The site on this target, ribosomal RNA large subunit methyltransferase H from Chloroflexota, poses a problem of mixed chemistry. Leucines, valines, a proline and aromatic rings make a greasy surface, but glutamates, arginines and exposed loop backbone lie around them. A binder has to cover the nonpolar part while giving the polar groups either partners or access to water.

The target sequence is: MARSMGHVTVAAVGRLRESHWQAAQEAYRGRLEHYTTFKLVEVKDAGGSSGAALAREGAALLAAVPRGARLILMSPDGRHMSSPELATFLQGQLETYGHLAFLIGGPSGFDPATAAAAHDRLALSRLTLPHELARVVLLEQLYRAFTILHGEPYHK

The starting design, a 64-residue minibinder, is: KSDKDYTPEEFLEILLKLFEERGFSLEASKLFIRLAKLHFAPREPGAKEFFEKAEREYEEENGR

The predicted pose of the binder on its target:
């Protein structure tokens, strides 16, 4: 069995509305639990793109993660990493901070206060990804990173 | 943009580029093509067959 590596939370705006996306999310969530104390938290979609709606979403995201967790904002304009670079990053962050929280905003992104609270910004891809795809891709990429750290033959 | 703003062809193109960029396994790639199929099939005539063909071709090209 793989050793547990700290705590990882993914906090995301909105529920995946279709059962097949939900099932994919659950499958990767289950795989991640073998490597780390993993939590996935969905907060309510505020139903718009106004500054007030985004601020409500941001506040809910921040409330859903432990105080003191290292906050990583998922954004297309964030830093790009190869899968091995992500694995090295994950290991270093977990060793240093013990608890990482990945924040996924709604379709309109993040309000300025939430963005300012984040300690780091990462991108999943050079591509702009559809909303539901982006969430499942994050979970797959985190799983892939853990398999690299444990020398398992998944990455390649 | 949201998944509502994409055609099946555009979505597949995104998937194929993503798989190459991130080095997806054959199994993960097939899963994501199936997810696209399940999303588009009830909304777009011919999308089911389109993604089924895409999955077969991807497996034939990448199933070494």
């Amino acid at each position: 069995m793989a050793r547990s590596m700290g705590h990882v939370t993914v906090a995301a705006v909105g529920r995946l509305r279709e059962s097949h996306w939900q099932a994919a999310q659950e499958a990767y969530r289950g795989r991640l639990e073998h490597y780390t104390t993993f939590k996935l938290v969905e907060v309510k979609d505020a139903g718009g793109s106004s500054g007030a709606a985004l601020a409500r979403e941001g506040a809910a995201l921040l409330a859903a993660v432990p105080r003191g967790a290292r906050l990583i904002l998922m954004s297309p304009d964030g830093r790009h990493m190869s899968s091995p670079e992500l694995a090295t990053f994950l290991q270093g962050q977990l060793e240093t901070y013990g608890h990482l929280a990945f924040l996924i905003g709604g379709p309109s992104g993040f309000d300025p206060a939430t963005a300012a609270a984040a300690h780091d910004r990462l991108a999943l891809s050079r591509l702009t990804l559809p909303h539901e795809l982006a969430r499942v891709v994050l979970l797959e990429q985190l799983y892939r990173a853990f398999t690299i750290l444990h020398g398992e033959p998944y990455h390649k | 943009k949201s998944d509502k703003d994409y055609t099946p062809e555009e979505f597949l193109e995104i998937l194929l580029k993503l798989f190459e960029e991130r080095g997806f396994s054959l199994e993960a790639s097939k899963l994501f093509i199936r997810l696209a199929k399940l999303h588009f099939a009830p909304r777009e005539p011919g999308a089911k067959e389109f993604f089924e063909k895409a999955e077969r071709e991807y497996e034939e090209e990448n199933g070494r």

All structures and binding outcomes here come from computation, not from measurement. Each candidate makes one swap in the reference, the best design so far, and is compared with it.

## Candidate 1: Y6L

Binder Tyr6, in the loop before helix 1, rests on target Pro130. Replacing it with leucine is predicted to be neutral, so tyrosine stays. Leu6 only grazes the proline, which suggests that close packing here contributes little.

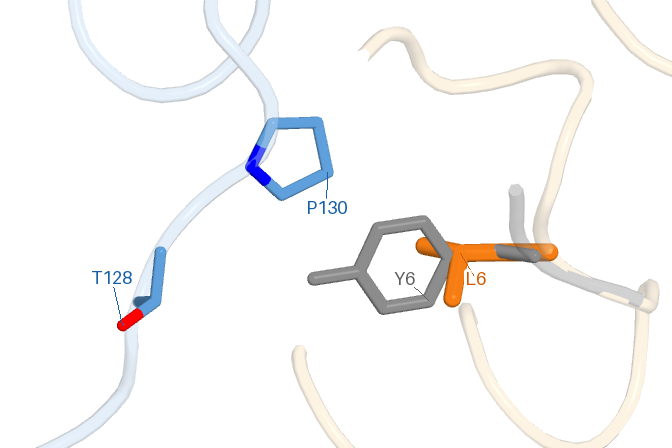
The Y6L swap beside target Thr128 and Pro130, with the old side chain gray, the new one orange and target residues blue. Only one of the repeated predictions is pictured each time, with dashes for its possible hydrogen bonds; the discussion ignores those that don't recur across predictions.

## Candidate 2: K1R

At the binder's N-terminus, Lys1 brushes the target from Thr128 to His131. Arginine brings no predicted change and is not kept. It lightly touches target Pro107 instead, and binder Ile14 comes off target Pro130. Neither long cation seems to have a firm seat.

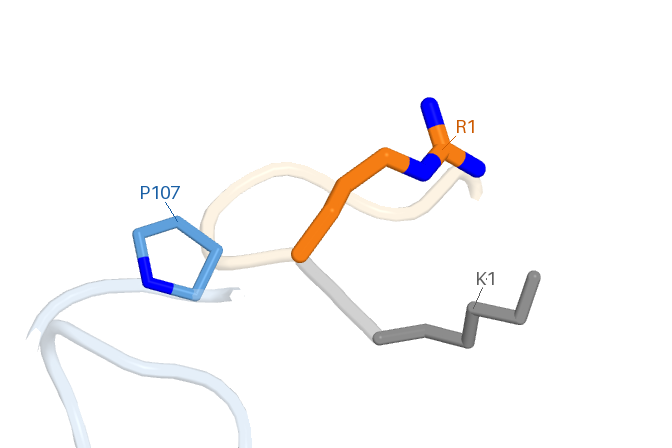
The K1R swap with target Pro107.

## Candidate 3: I14W

Ile14, on binder helix 1, lies against target Pro130. Swapping in tryptophan gives a large predicted loss, and the reference stands. The indole spreads over target Leu127, Thr128, Leu129 and Pro130, but binder Phe11 leaves target Trp21, and the backbone of binder Leu35 loses its hydrogen bond to target His20. The bulky ring probably gains local contact by shifting the rest of the binder.

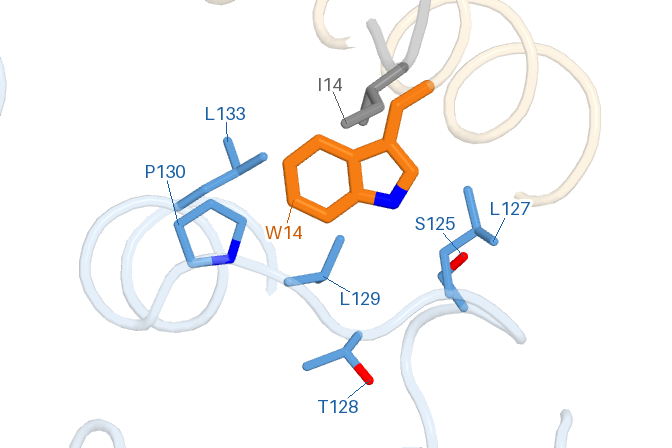
The I14W swap among target Ser125, Leu127, Thr128, Leu129, Pro130 and Leu133.

## Candidate 4: K17E

This swap reverses the charge of binder Lys17, a helix 1 residue leaning on target Leu127. The computed effect is negligible, and lysine remains. Glutamate meets the same leucine, so the contact likely depends on the methylenes that both side chains offer.

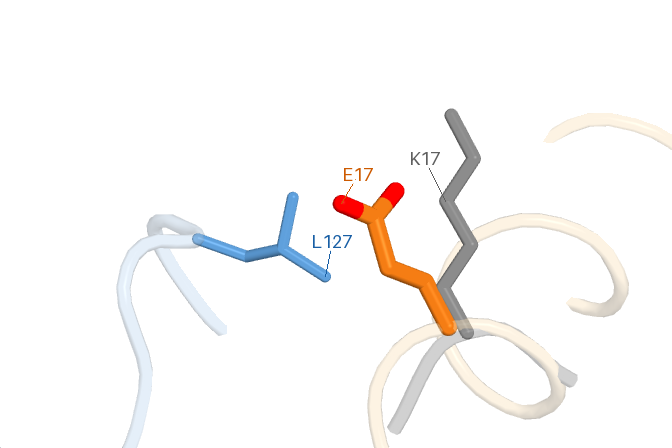
The K17E swap next to target Leu127.

## Candidate 5: L18I

Binder Leu18, also on helix 1, contacts target Leu129 and Val137. Its isomer isoleucine is predicted to be neutral and is not adopted. Ile18 keeps both partners and adds target Leu133. Binder Ile14 also picks up target Leu127, while binder Phe24 loses target Val137, in what looks like an even trade of hydrophobic packing.

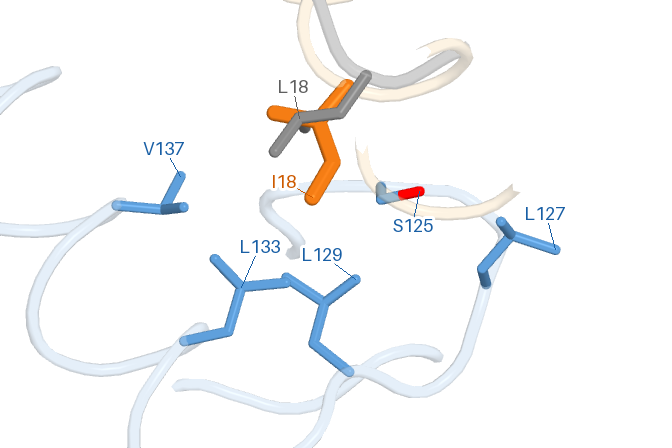
The L18I swap with target Ser125, Leu127, Leu129, Leu133 and Val137.

## Candidate 6: A28F

Ala28, on binder helix 2, just reaches target Tyr28, Glu140 and Tyr154. Phenylalanine here is computed to be strongly unfavorable, so alanine stays. The ring settles against target Tyr28 and Glu140, which lose their respective contacts with binder Leu31 and Phe32. It appears to displace its own neighbors from the target surface.

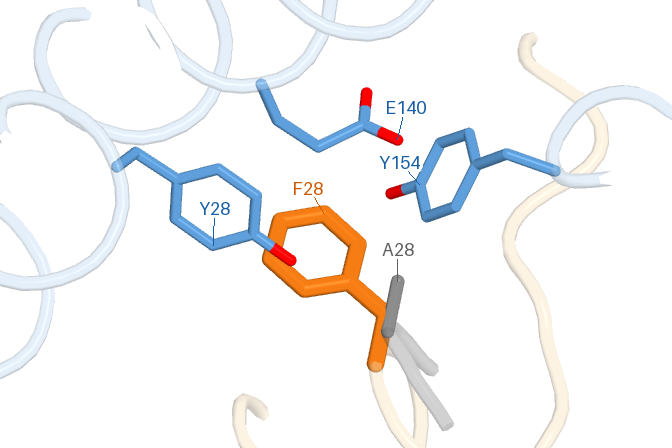
The A28F swap facing target Tyr28, Glu140 and Tyr154.

## Candidate 7: R43S

Farther along helix 2, binder Arg43 forms a salt bridge with target Glu18. Shortening it to serine yields neither a predicted gain nor a loss, leaving the reference as it is. Ser43 has no lasting contact with the target. The bridge may be worth little, as is common when water competes for both charges.

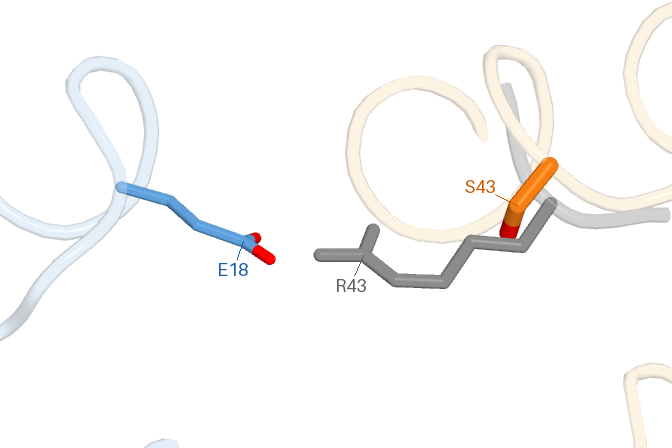
The R43S swap and target Glu18.

## Candidate 8: F24M

In the loop between helices 1 and 2, binder Phe24 sits against target Val137 and Glu140. With methionine the predicted effect is positive, and this candidate becomes the reference.

Met24 itself only skims target Glu140, Gln141 and Arg144. The added contacts are nearby, where binder Glu27 forms a salt bridge with target Arg31 and binder Ala28 closes onto target Glu140. A plausible reading is that a slim, flexible side chain lets the start of helix 2 settle better than the rigid ring does.

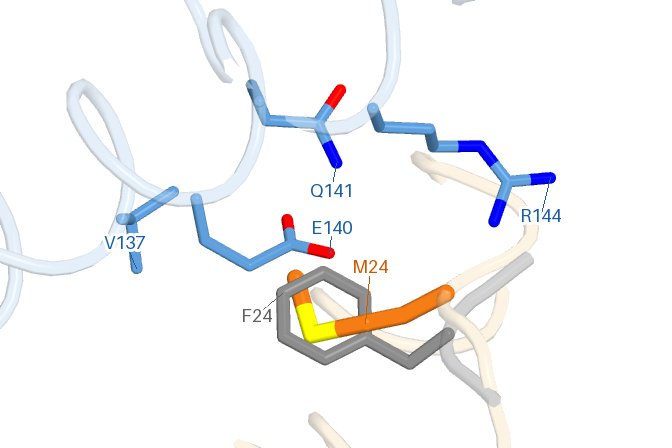
The F24M swap near target Val137, Glu140, Gln141 and Arg144.

## Candidate 9: E21H

Binder Glu21, on helix 1, lies against target Ser125 and hydrogen-bonds to it and to the backbone of target Arg126. Histidine is predicted to be highly deleterious and is discarded. It makes only glancing contact with target His80, Leu124 and Ser125. Binder Met24 now reaches target Val137, but the bridge from binder Glu27 to target Arg31 is gone. The shorter, largely uncharged imidazole probably cannot replace a carboxylate as this loop's hydrogen-bond acceptor.

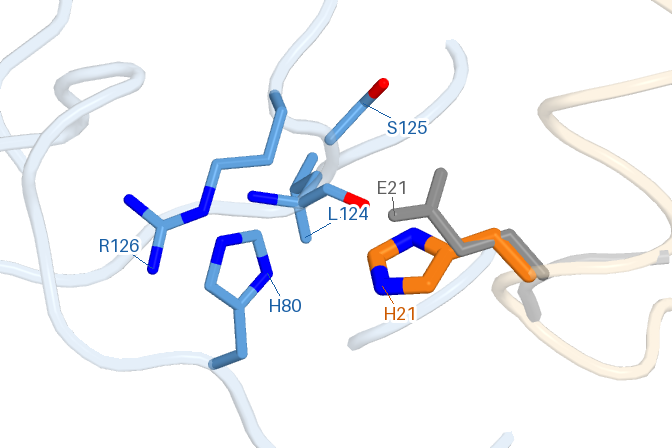
The E21H swap with target His80, Leu124, Ser125 and Arg126.

## Candidate 10: A28Y

In the current reference, binder Ala28 is in contact with target Glu140. The predicted effect of tyrosine is strongly negative, and alanine is retained. The new ring meets target Tyr28 and Tyr154, and contacts change far away. Binder Tyr6 and Ile14 gain target Thr128 and Leu127, respectively, while binder Leu18 leaves target Leu129, the bridge to target Arg31 breaks, and the hydrogen bond to target His20 disappears. Taken with phenylalanine, this suggests that an aromatic ring cannot fit here without disturbing the pose.

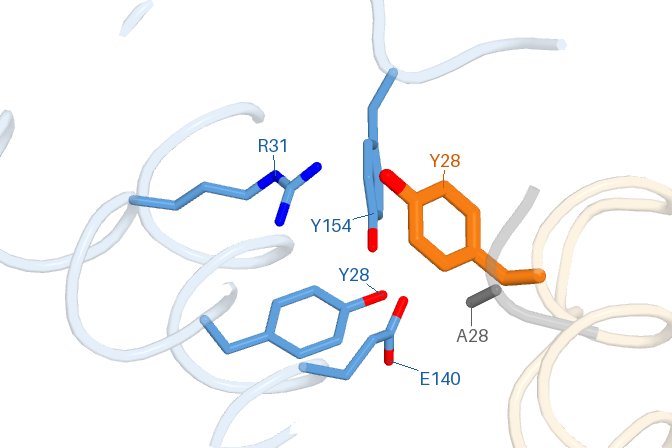
The A28Y swap among target Tyr28, Arg31, Glu140 and Tyr154.

## Candidate 11: L15Y

Leu15, on binder helix 1, presses against target Leu133. A large predicted loss follows the swap to tyrosine, so leucine stays. The complex cannot be modelled reliably, leaving no contacts to explain the result. A larger ring with a polar hydroxyl may simply suit this nonpolar spot poorly.

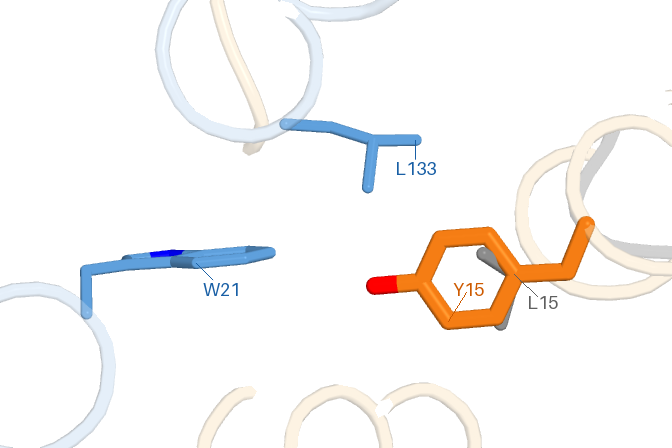
The L15Y swap with target Trp21 and Leu133.

## Candidate 12: K1M

Binder Lys1 has no persistent target partner in this reference. Methionine is computed to make no real difference and is not carried forward. It lies on target Trp21 and Pro130, while binder Leu18 loses target Leu129. The changes may cancel, or packing by a mobile terminus may count for little.

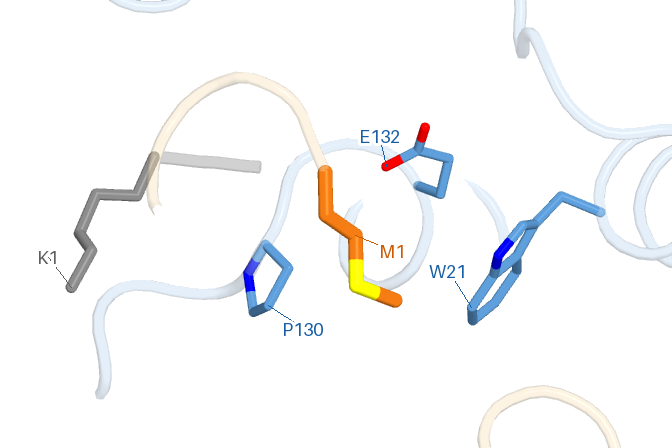
The K1M swap near target Trp21, Pro130 and Glu132, with the old binder laid onto the new pose.

## Candidate 13: S25I

Ser25, in the binder loop leading into helix 2, lightly touches target Glu140, Arg144 and Tyr154. Isoleucine is predicted to be neutral, and serine remains. Ile25 nestles against target Arg144, Tyr154 and His155, but binder Phe11, Leu18 and Arg22 lose their packing with target Trp21, Leu129 and Gln141, respectively. Contact added at this end seems to be paid for elsewhere.

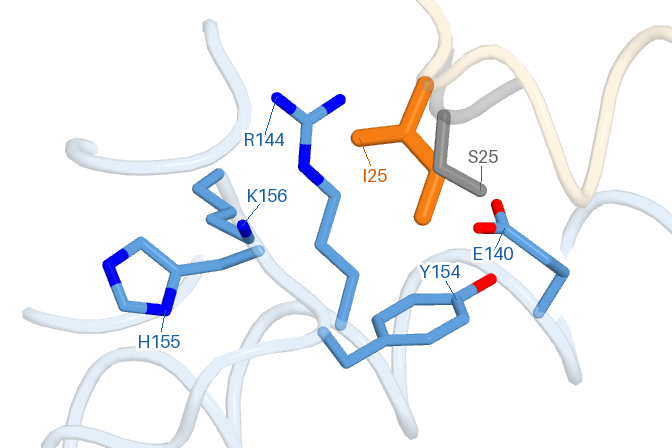
The S25I swap beside target Glu140, Arg144, Tyr154, His155 and Lys156.

## Candidate 14: S2Q

Binder Ser2, in the N-terminal loop, holds no stable contact with the target. Glutamine leaves the prediction essentially unchanged and is not kept. The longer side chain just brushes target Pro107, presumably too lightly to matter.

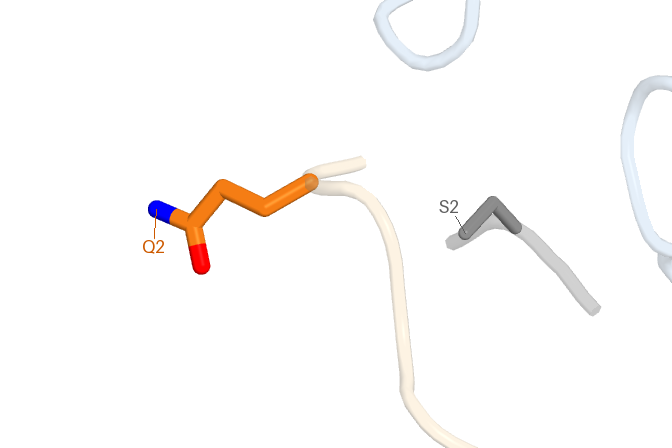
The S2Q swap, with the old binder laid onto the new pose and no target residue close enough to draw.

## Candidate 15: D3V

In the same loop, binder Asp3 lies against target Pro130 and Glu132, its carboxylate near the glutamate's. The swap to valine is computed to be favorable, and it joins Met24 in a new reference.

Val3 rests on target Glu132 and hydrogen-bonds to it through the backbone. Binder Ser2 also bonds to that glutamate, and the backbone of binder Lys1 bonds to target His131, including its main chain, although binder Ile14 loses target Pro130. Removing the charge repulsion probably lets the whole terminus dock. With only valine tried, its shape cannot be separated from the loss of the charge.

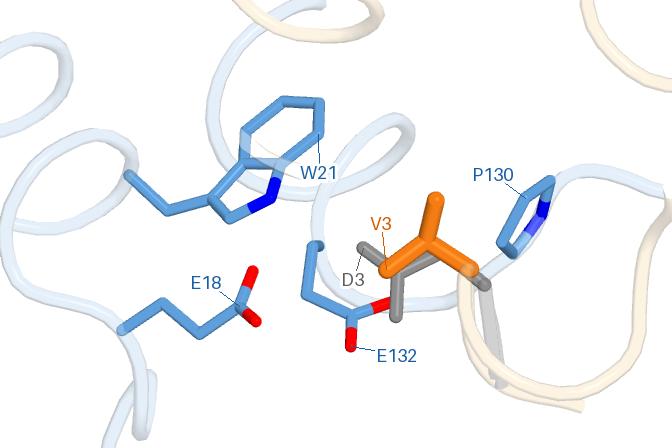
The D3V swap with target Glu18, Trp21, Pro130 and Glu132.

## Candidate 16: S25I

With Val3 in place, binder Ser25 touches target Tyr154 and hydrogen-bonds to it. Isoleucine again has no appreciable predicted effect, so the reference holds. It gives up the hydrogen bond and lies against target Arg144, Tyr154 and His155, apparently a fair exchange.

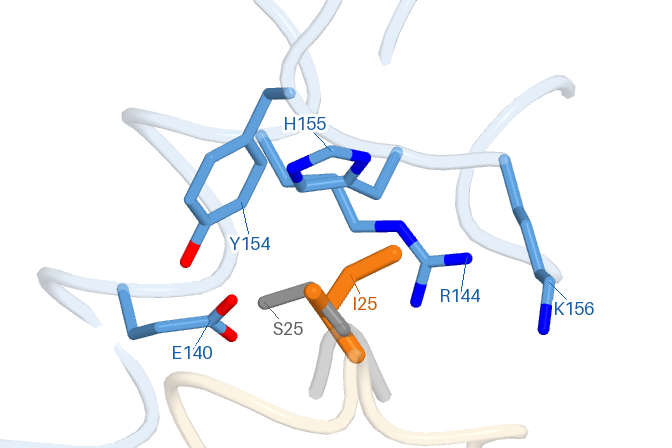
The S25I swap with target Glu140, Arg144, Tyr154, His155 and Lys156.

## Candidate 17: K1R

Binder Lys1 now hydrogen-bonds to target His131 through its backbone. Arginine is predicted to be neutral, and lysine stays. Arg1 makes the same bonds, as one would expect when main-chain atoms do the work.

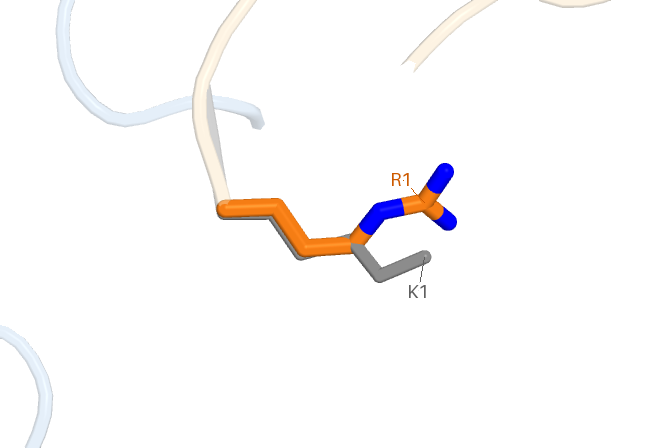
The K1R swap, with no target residue close enough to draw.

## What the target wants

The best design carries F24M and D3V, which together give a large predicted gain over the start: KSVKDYTPEEFLEILLKLFEERGMSLEASKLFIRLAKLHFAPREPGAKEFFEKAEREYEEENGR

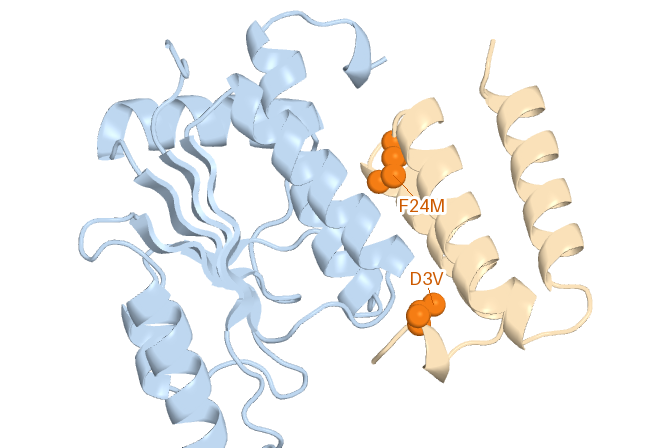
The final complex, with the target pale blue, the binder pale orange and the side chains that differ from the start as orange spheres.

The predictions favor a nonpolar center of closely fitted side chains. Binder Phe11, Leu15, Leu18 and Phe32 gather around target Leu133, while binder Leu31, Leu35 and Leu38 cover the target helix bearing His20, Trp21 and Tyr28. Most of these were never varied, so their role is inferred from the model.

Around that center, the predictions favor matched polar groups, most clearly a carboxylate at binder position 21 for target Ser125 and Arg126. Binder Arg22 bonds to target Gln141 and nearby backbone, and binder Glu27 pairs with target Arg31, though neither was swapped. An uncharged residue is favored at binder position 3, beside target Glu132, and flexible methionine over phenylalanine at 24. Binder positions 1, 2, 6, 17, 18, 25 and 43 tolerate the swaps tried.

The predictions argue against large aromatic rings at binder positions 14, 15 and 28, histidine in place of Glu21, and an acid next to target Glu132. On this surface they favor side chains that let their neighbors settle over those that enlarge only their own contact.